# Fitting a nanobody to ribosomal protein bS6

How does a binder grip a surface where greasy side chains lie among charged ones? This site on the small ribosomal subunit protein bS6, from an unclassified Spirochaetota bacterium, mixes leucine, isoleucine and tyrosine with arginine and lysine. A nanobody must cover the nonpolar patches without stranding polar groups. All structures and binding effects here are computed; none are measured.

Target sequence: MRPYELTVIFPTEEELYRPAKESVSATLKELGGEIVKEDELGERQLAYEIKDRMRGRYVLYVYKLPPEKVIAAEKVFKLETNILKYLFIRAED

Starting nanobody: QVQLQESGGGLVQPGGSLRLSCAASGFTVSSYAMGWFRQAPGKEREFVAASDQALLLVNYADSVKGRFTISTDNAKNTVYLQMNSLNSGDTAVYYCAADRRQSVDIDREGRYDYWGQGTQVTVSS

Modelled complex:
């Protein structure tokens, strides 16, 4: 399995952020992923407004996942209203 | 291969404005974190401004907030630094930098893999 870096941007409100953050972890584990680390990177100003927000809370997930499961994970994340944006990055070749 | 070339430096009066350019080749600026750093004589190089289009990040050093604006022209693969209300504390060599890893720590000098040669900005009456 190849490591992937996943950066997710959440709303700043704790009652929205905390459950959504844990949901991402749970989704990756349910798909058979091994989470290597999970870093809460804090609140940042966004370069532009998304879903009426100018700030977001950033989390970095580093995990090992079969490549065929990345699409399944994306389907789940696209439906999560408390994810402002996500970005998968493969480890460098 | 990655190359960064700064331009637009020069001599400017206090209160004046200047726009720096950073032409990139060997990569697409929209896919990298792009930053500006500066080094005054006898001082350590310090963060000025950076952005990451993919992660929706923008950050400015406190000393330049409200006066400097980082922007990009993806069609020209060029990053700009618009500097307004310049003062003598802005005198420095300004460097363009790029980080392929797209880290959220876009203000940290050690995260940047590629650097330009620098362009001199001098603010004096």
């Amino acid at each position: 399995m190849r490591p992937y870096e996943l950066t997710v941007i959440f709303p700043t409100e704790e009652e929205l952020y905390r459950p959504a953050k844990e949901s991402v972890s749970a989704t990756l584990k349910e798909l058979g992923g091994e989470i290597v680390k999970e870093d809460e990177l804090g609140e940042r100003q966004l370069a532009y407004e998304i879903k009426d927000r100018m700030r977001g809370r950033y989390v970095l997930y580093v995990y090992k996942l079969p490549p065929e499961k990345v699409i399944a994970a994306e389907k789940v994340f696209k439906l999560e209203t408390n994810i402002l944006k996500y970005l998968f990055i493969r480890a460098e070749d | 291969q990655v190359q960064l070339q700064e331009s637009g430096g020069g001599l400017v009066q206090p209160g004046g404005s200047l726009r720096l350019s950073c032409a990139a080749s060997g990569f697409t600026v929209s896919s990298y974190a792009m930053g500006w750093f500066r080094q005054a004589p006898g001082k350590e190089r310090e963060f000025v401004a950076a952005s990451d289009q993919a992660l929706l990040l923008v950050n400015y050093a406190d000393s330049v907030k409200g006066r400097f604006t980082i922007s990009t022209d993806n069609a020209k693969n060029t990053v700009y630094l618009q500097m307004n209300s310049l003062n003598s504390g802005d005198t420095a060599v300004y460097y363009c930098a790029a980080d392929r890893r797209q880290s959220v720590d876009i203000d940290r000098e050690g995260r940047y893999d590629y650097w330009g040669q620098g362009t001199q900005v001098t603010v004096s009456s």

Numbering is sequential along each chain, without an antibody scheme.

Initially, the binder's CDR2 loop, through residues 54 to 58, lies against the target's strands and its loop around Ala47. In CDR3, Gln102 and Val104 add nonpolar contacts, while Arg100 and Asp105 form salt bridges to target Glu92 and Arg44. Each step mutates the working design, the best so far, and is compared with it.

## Step 1: L55M/L57I

The predicted effect of L55M/L57I is strongly negative. Binder Leu55 normally rests on target Thr7 and Leu87, and binder Leu57 on target Arg44 and Tyr58. The replacements are still hydrophobic, yet no reliable complex emerges, suggesting that shape matters.

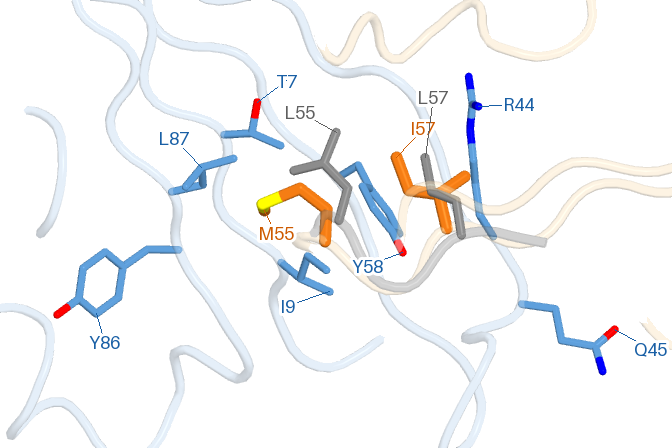
L55M/L57I near target Thr7, Arg44 and Leu87, with old side chains gray, new ones orange and target residues blue. Throughout, dashed lines are the polar contacts of just the one model drawn; a bond that most other predictions lack is treated as absent in the text.

## Step 2: L56I/V58L

L56I/V58L ranks better and becomes the working design. Binder Ile56 keeps the backbone hydrogen bond to target Ala47 and the contacts with Tyr48, Ile50 and Lys85, adding Leu46 and side-chain contact with Ala47. Binder Leu58 still touches target Ala47. Fuller coverage of this loop may explain the gain.

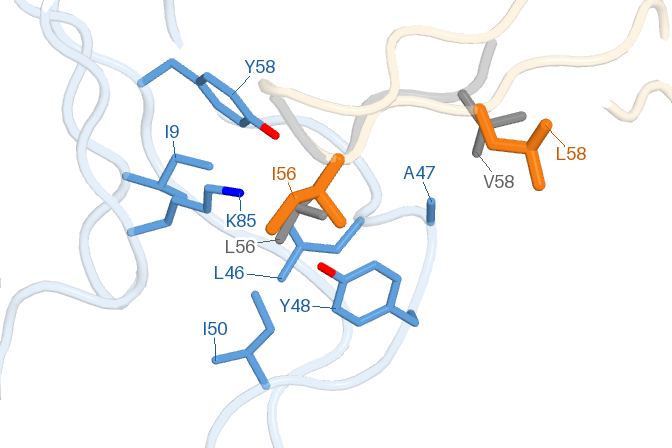
L56I/V58L beside target Leu46, Ala47 and Tyr48.

## Step 3: A54D/R101A

A54D/R101A is predicted to be very damaging, and its placement is uncertain. Binder Ala54 had touched target Leu87 and hydrogen-bonded through its backbone to Lys85, whereas binder Arg101 only grazed the target. A carboxylate beside leucine could be costly, but either mutation may be responsible.

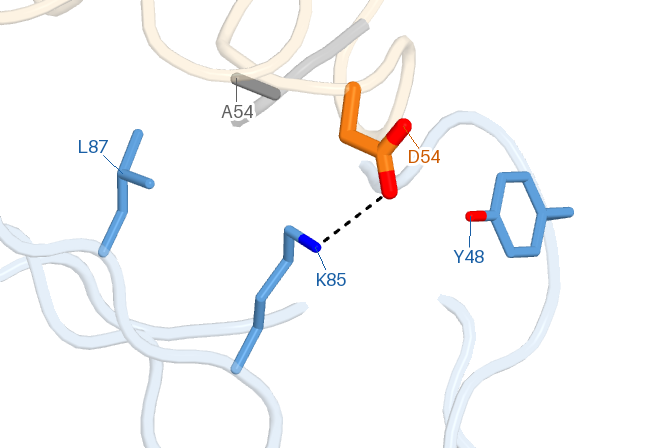
A54D near target Lys85 and Leu87.

## Step 4: I56A/Q102H

I56A/Q102H is computed to be favorable and is carried forward. Binder Ala56 gives up target Ile50 and Lys85 but keeps the backbone bond to Ala47. Binder Gln102 had no persistent contact in the working design; histidine lays its ring against target Leu87 and Ile89.

Binder Gln53 also gains backbone hydrogen bonds to target Tyr48 and Lys85, while binder Leu57 and Asp105 lose target Arg44. A smaller residue 56 may let CDR2 settle differently, though the two mutations cannot be separated.

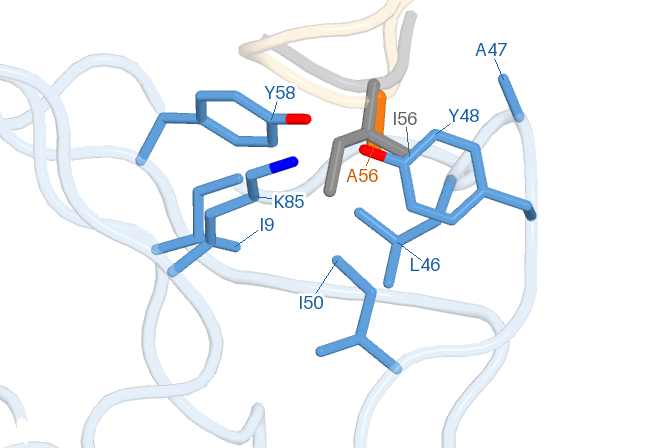
I56A beside target Ala47, Ile50 and Lys85.

## Step 5: A54Y/L55P/L57G/L58S

A54Y/L55P/L57G/L58S ranks far worse, with no dependable binding geometry. Proline constrains the binder backbone where it bonded to target Tyr58, while glycine and serine remove the leucines covering target Tyr58 and Ala47.

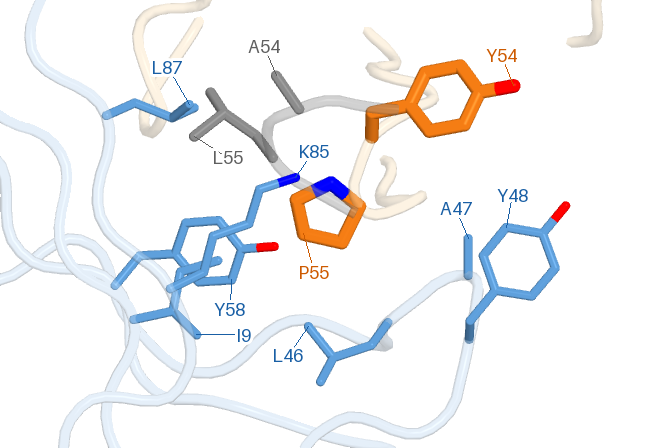
L55P and A54Y near target Tyr58, Lys85 and Leu87.

## Step 6: L55S/A56L/H102L/V104L

L55S/A56L/H102L/V104L gives a much poorer predicted binder that cannot be placed with confidence. Binder Leu55 and His102, which both covered target Leu87, are replaced together, so that patch may lose its fit.

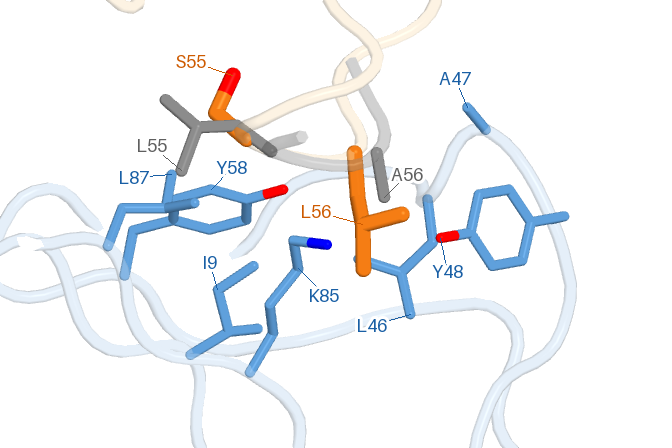
A56L and L55S near target Ala47, Tyr48 and Leu87.

## Step 7: L55S/L58Y

For L55S/L58Y, the predicted effect is sharply negative. Binder Ser55 retains the backbone bond to target Tyr58 but loses Thr7 and Leu87, and the binder's new tyrosine still touches only target Ala47. Binder Ala56 gains a backbone bond as Gln53 loses one. The missing leucine side chain is a plausible cause.

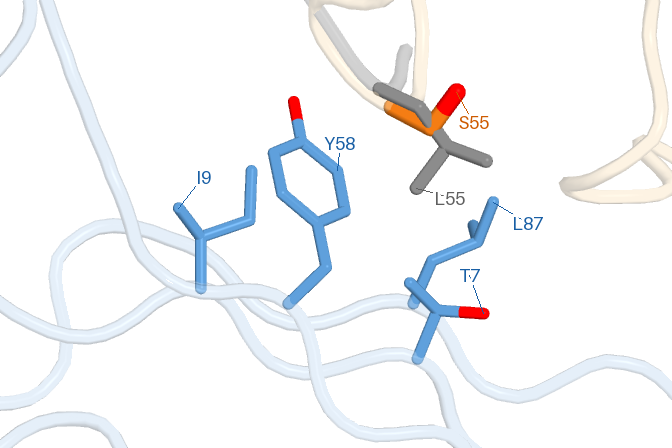
L55S among target Thr7, Tyr58 and Leu87.

## Step 8: L55F/A56T/R101E/V104L

L55F/A56T/R101E/V104L is computed to be highly unfavorable. The binder gains bulk against target Leu87, Tyr48 and Leu41, and reverses a peripheral charge. Without a trustworthy model of the complex, crowding remains a guess.

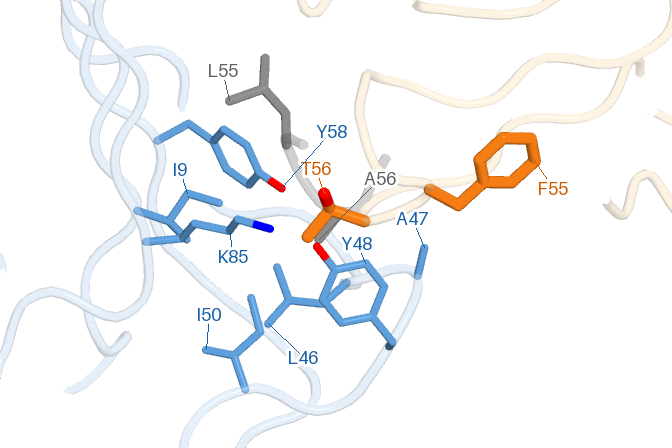
A56T and L55F, overlaid on the earlier design's pose, near target Ala47, Tyr48 and Tyr58.

## Step 9: L58R/H102Y

L58R/H102Y ranks worse. Binder Arg58 adds a hydrogen bond to the backbone of target Ala47, but binder Tyr102 touches Ile89 without histidine's Leu87 contact. The new bond evidently does not rescue the pair, perhaps because arginine must shed water to make it.

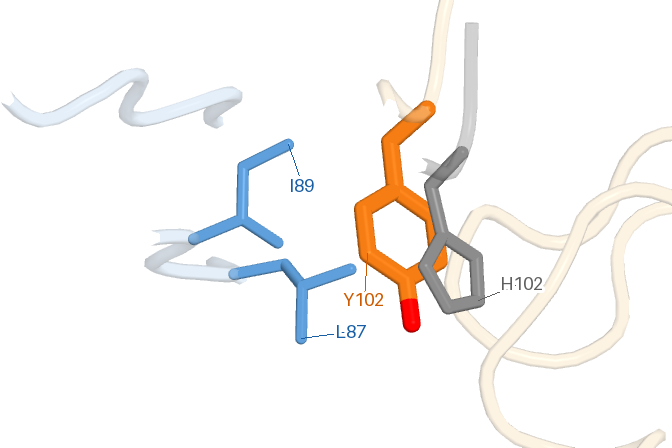
H102Y beside target Leu87 and Ile89.

## Step 10: A54M/L58V/R100K/E109I

A54M/L58V/R100K/E109I is predicted to be advantageous and becomes the working design. Binder Met54 trades a backbone bond to target Lys85 for nonpolar contact with Leu87, and the restored Val58 touches target Gln45 as well as Ala47. Binder positions 100 and 109 make no lasting contact before or after.

Nearby, binder Ala56 gains a backbone bond to target Tyr58 and binder Leu57 regains Arg44, although the Gln53 bond to target Lys85 and the Ala56 contact with target Leu46 disappear. Improved CDR2 packing is a reasonable inference, but no single mutation can take the credit.

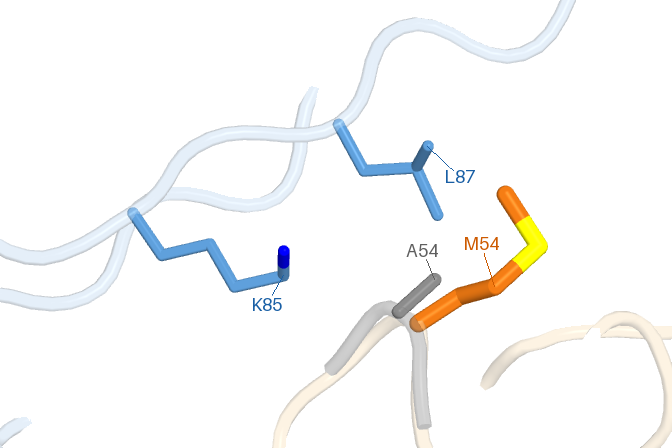
A54M beside target Lys85 and Leu87.

## Step 11: L57V/V104I

The predicted effect of L57V/V104I is negative. Both binder positions keep target Tyr58 but lose Arg44. Arginine's long stem offers nonpolar surface, which the original pair seems to cover better.

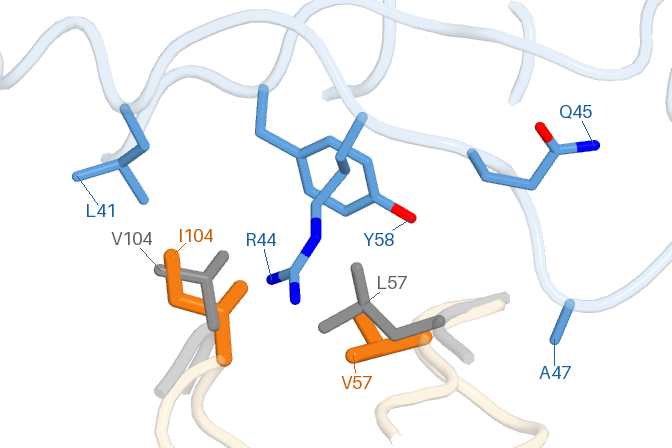
V104I and L57V near target Leu41, Arg44 and Tyr58.

## Step 12: L55V/V58F/H102F/V104L

L55V/V58F/H102F/V104L ranks far worse. Binder Val55 no longer reaches target Thr7, while binder Phe102 picks up Thr7 but leaves Leu87. Binder Phe58 adds target Leu46, yet binder Leu57 and Leu104 both lose Arg44. Extra hydrophobic bulk apparently cannot substitute for fit.

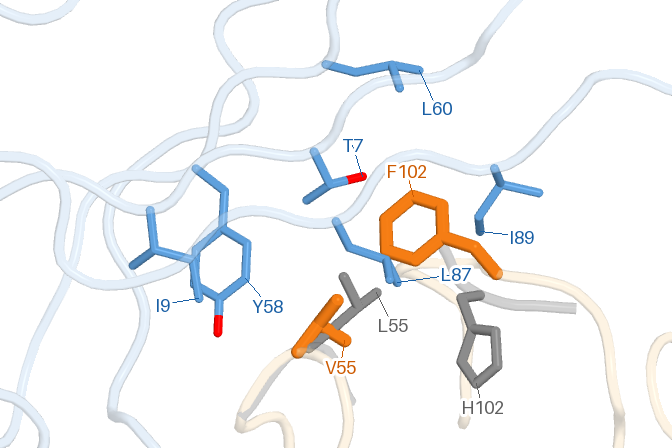
L55V and H102F near target Thr7, Leu87 and Ile89.

## Step 13: L55E/L57I

L55E/L57I is predicted to be severely damaging and yields no credible docked arrangement. Glutamate would bring a charge to where binder Leu55 covered target Thr7 and Leu87. However, L57I also appears in step 1 and could contribute to both losses.

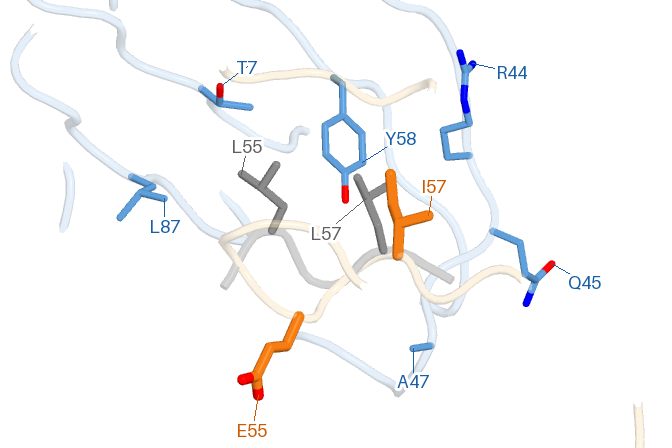
L57I and L55E near target Thr7, Arg44 and Leu87.

## Step 14: A56Q/V58I

A56Q/V58I makes a much poorer predicted binder. Binder Gln56 hydrogen-bonds to target Tyr48 and reaches Ile50 and Lys85, and binder Met54 gains a backbone bond to Lys85. However, the backbone bonds from binder Gln53 to target Tyr48 and from residue 56 to target Tyr58 vanish, and binder Ile58 loses target Gln45. The longer side chain may shift the loop.

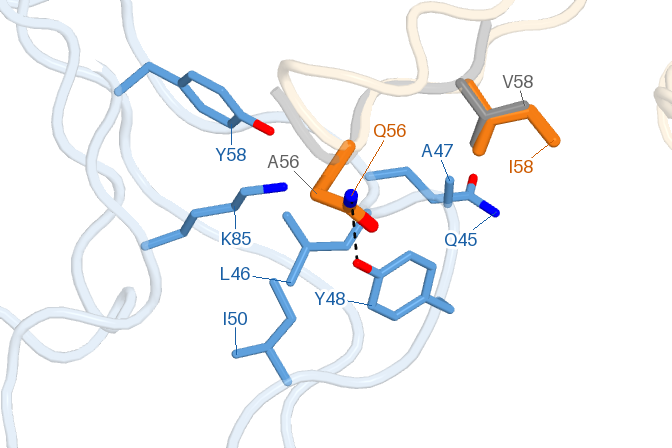
A56Q/V58I near target Gln45, Tyr48 and Lys85.

## Step 15: M54P/A56L

M54P/A56L is computed to be strongly unfavorable. Binder Pro54 keeps target Leu87 and bonds to Lys85, while binder Leu56 adds target Ile9, Ile50 and Lys85. Yet the same backbone bonds and Gln45 contact disappear as in step 14, again hinting that bulk at 56 displaces CDR2.

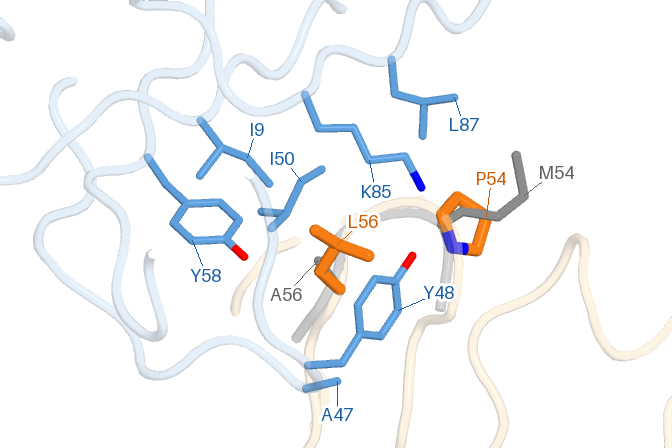
A56L and M54P near target Ile9, Tyr48 and Leu87.

## Step 16: L55D/A56S/L57V/V58I

L55D/A56S/L57V/V58I ranks far worse, and its position on the target is unresolved. Binder Asp55 would place a charge against target Leu87, while Val57 shortens the reach toward target Arg44. Serine's own effect is obscured.

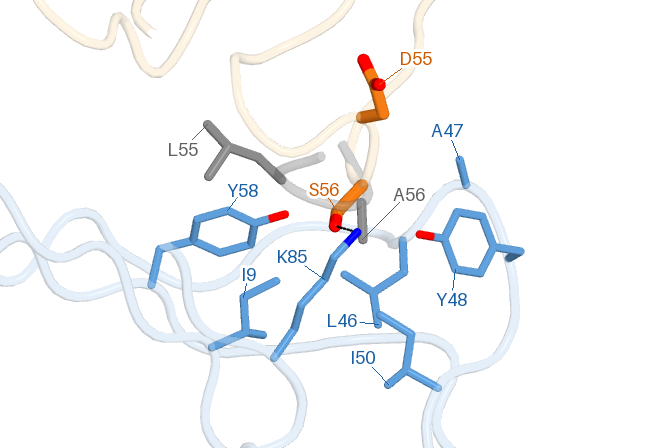
A56S and L55D near target Ala47, Tyr48 and Tyr58.

## Step 17: L55G/L57I/V58T/H102Y

The predicted effect of L55G/L57I/V58T/H102Y is heavily negative, with no convincing complex. Glycine removes the binder side chain covering target Thr7 and Leu87 and probably loosens CDR2, while three other contact residues change too.

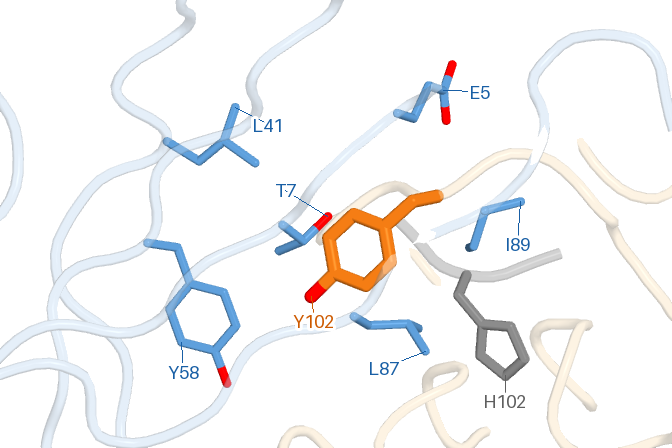
H102Y near target Thr7, Leu87 and Ile89.

## Step 18: L57M/H102Y

L57M/H102Y is predicted to be very damaging. Binder Met57 and Tyr102 retain their predecessors' partners, but binder Val58 loses target Gln45, and binder Val104 loses target Arg44 and Tyr58. These indirect losses suggest a shifted fit, though they hardly explain so large a drop.

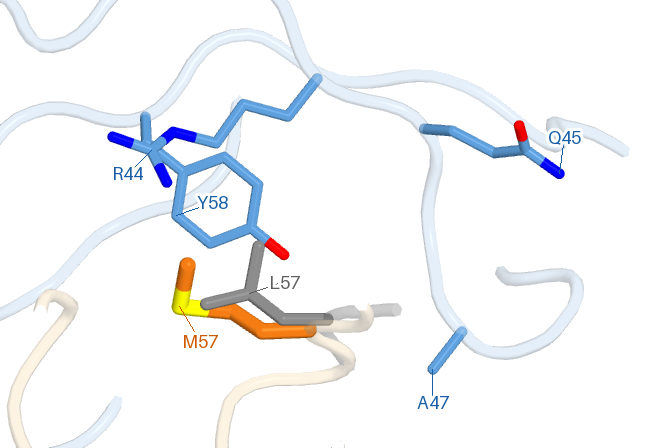
L57M near target Arg44, Gln45 and Tyr58.

## The resulting design

The step 10 design is the best overall. It carries A54M/L56A/R100K/Q102H/E109I, ranks far better than the start and has a confidently modelled interface.

Final nanobody: QVQLQESGGGLVQPGGSLRLSCAASGFTVSSYAMGWFRQAPGKEREFVAASDQMLALVNYADSVKGRFTISTDNAKNTVYLQMNSLNSGDTAVYYCAADKRHSVDIDRIGRYDYWGQGTQVTVSS

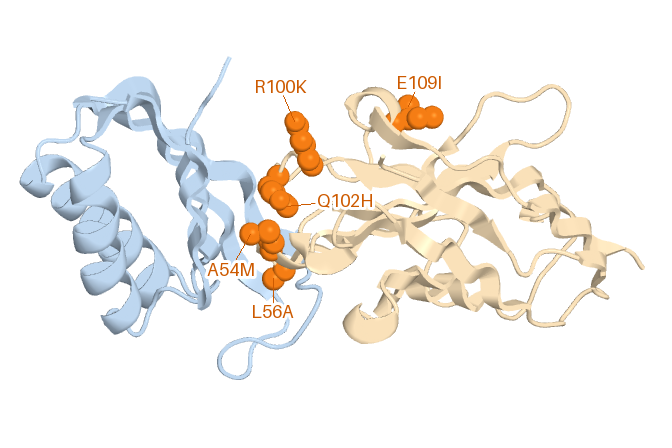
The final complex, with the target pale blue, the binder pale orange and side chains that differ from the start as orange spheres.

## What this target wants

The predictions favor a CDR2 that combines nonpolar packing with backbone hydrogen bonds: binder Gln53 to target Tyr48, Leu55 to target Tyr58, and Ala56 to target Ala47 and Tyr58. A small alanine at 56 appears to suit this arrangement.

They also favor leucine at binder position 55, over target Thr7 and Leu87, and at 57, over target Arg44 and Tyr58. Every variant replacing either ranks lower, although always alongside other mutations. Around this core, binder Met54 and His102 cover target Leu87, with the histidine also reaching Ile89. Compact valines serve at binder position 58, beside target Gln45 and Ala47, and at 104, beside target Leu41, Arg44 and Tyr58.

The predictions argue against acidic residues at binder positions 54 and 55, larger rings at 102, and side chains that add contacts at the expense of the CDR2 backbone bonds.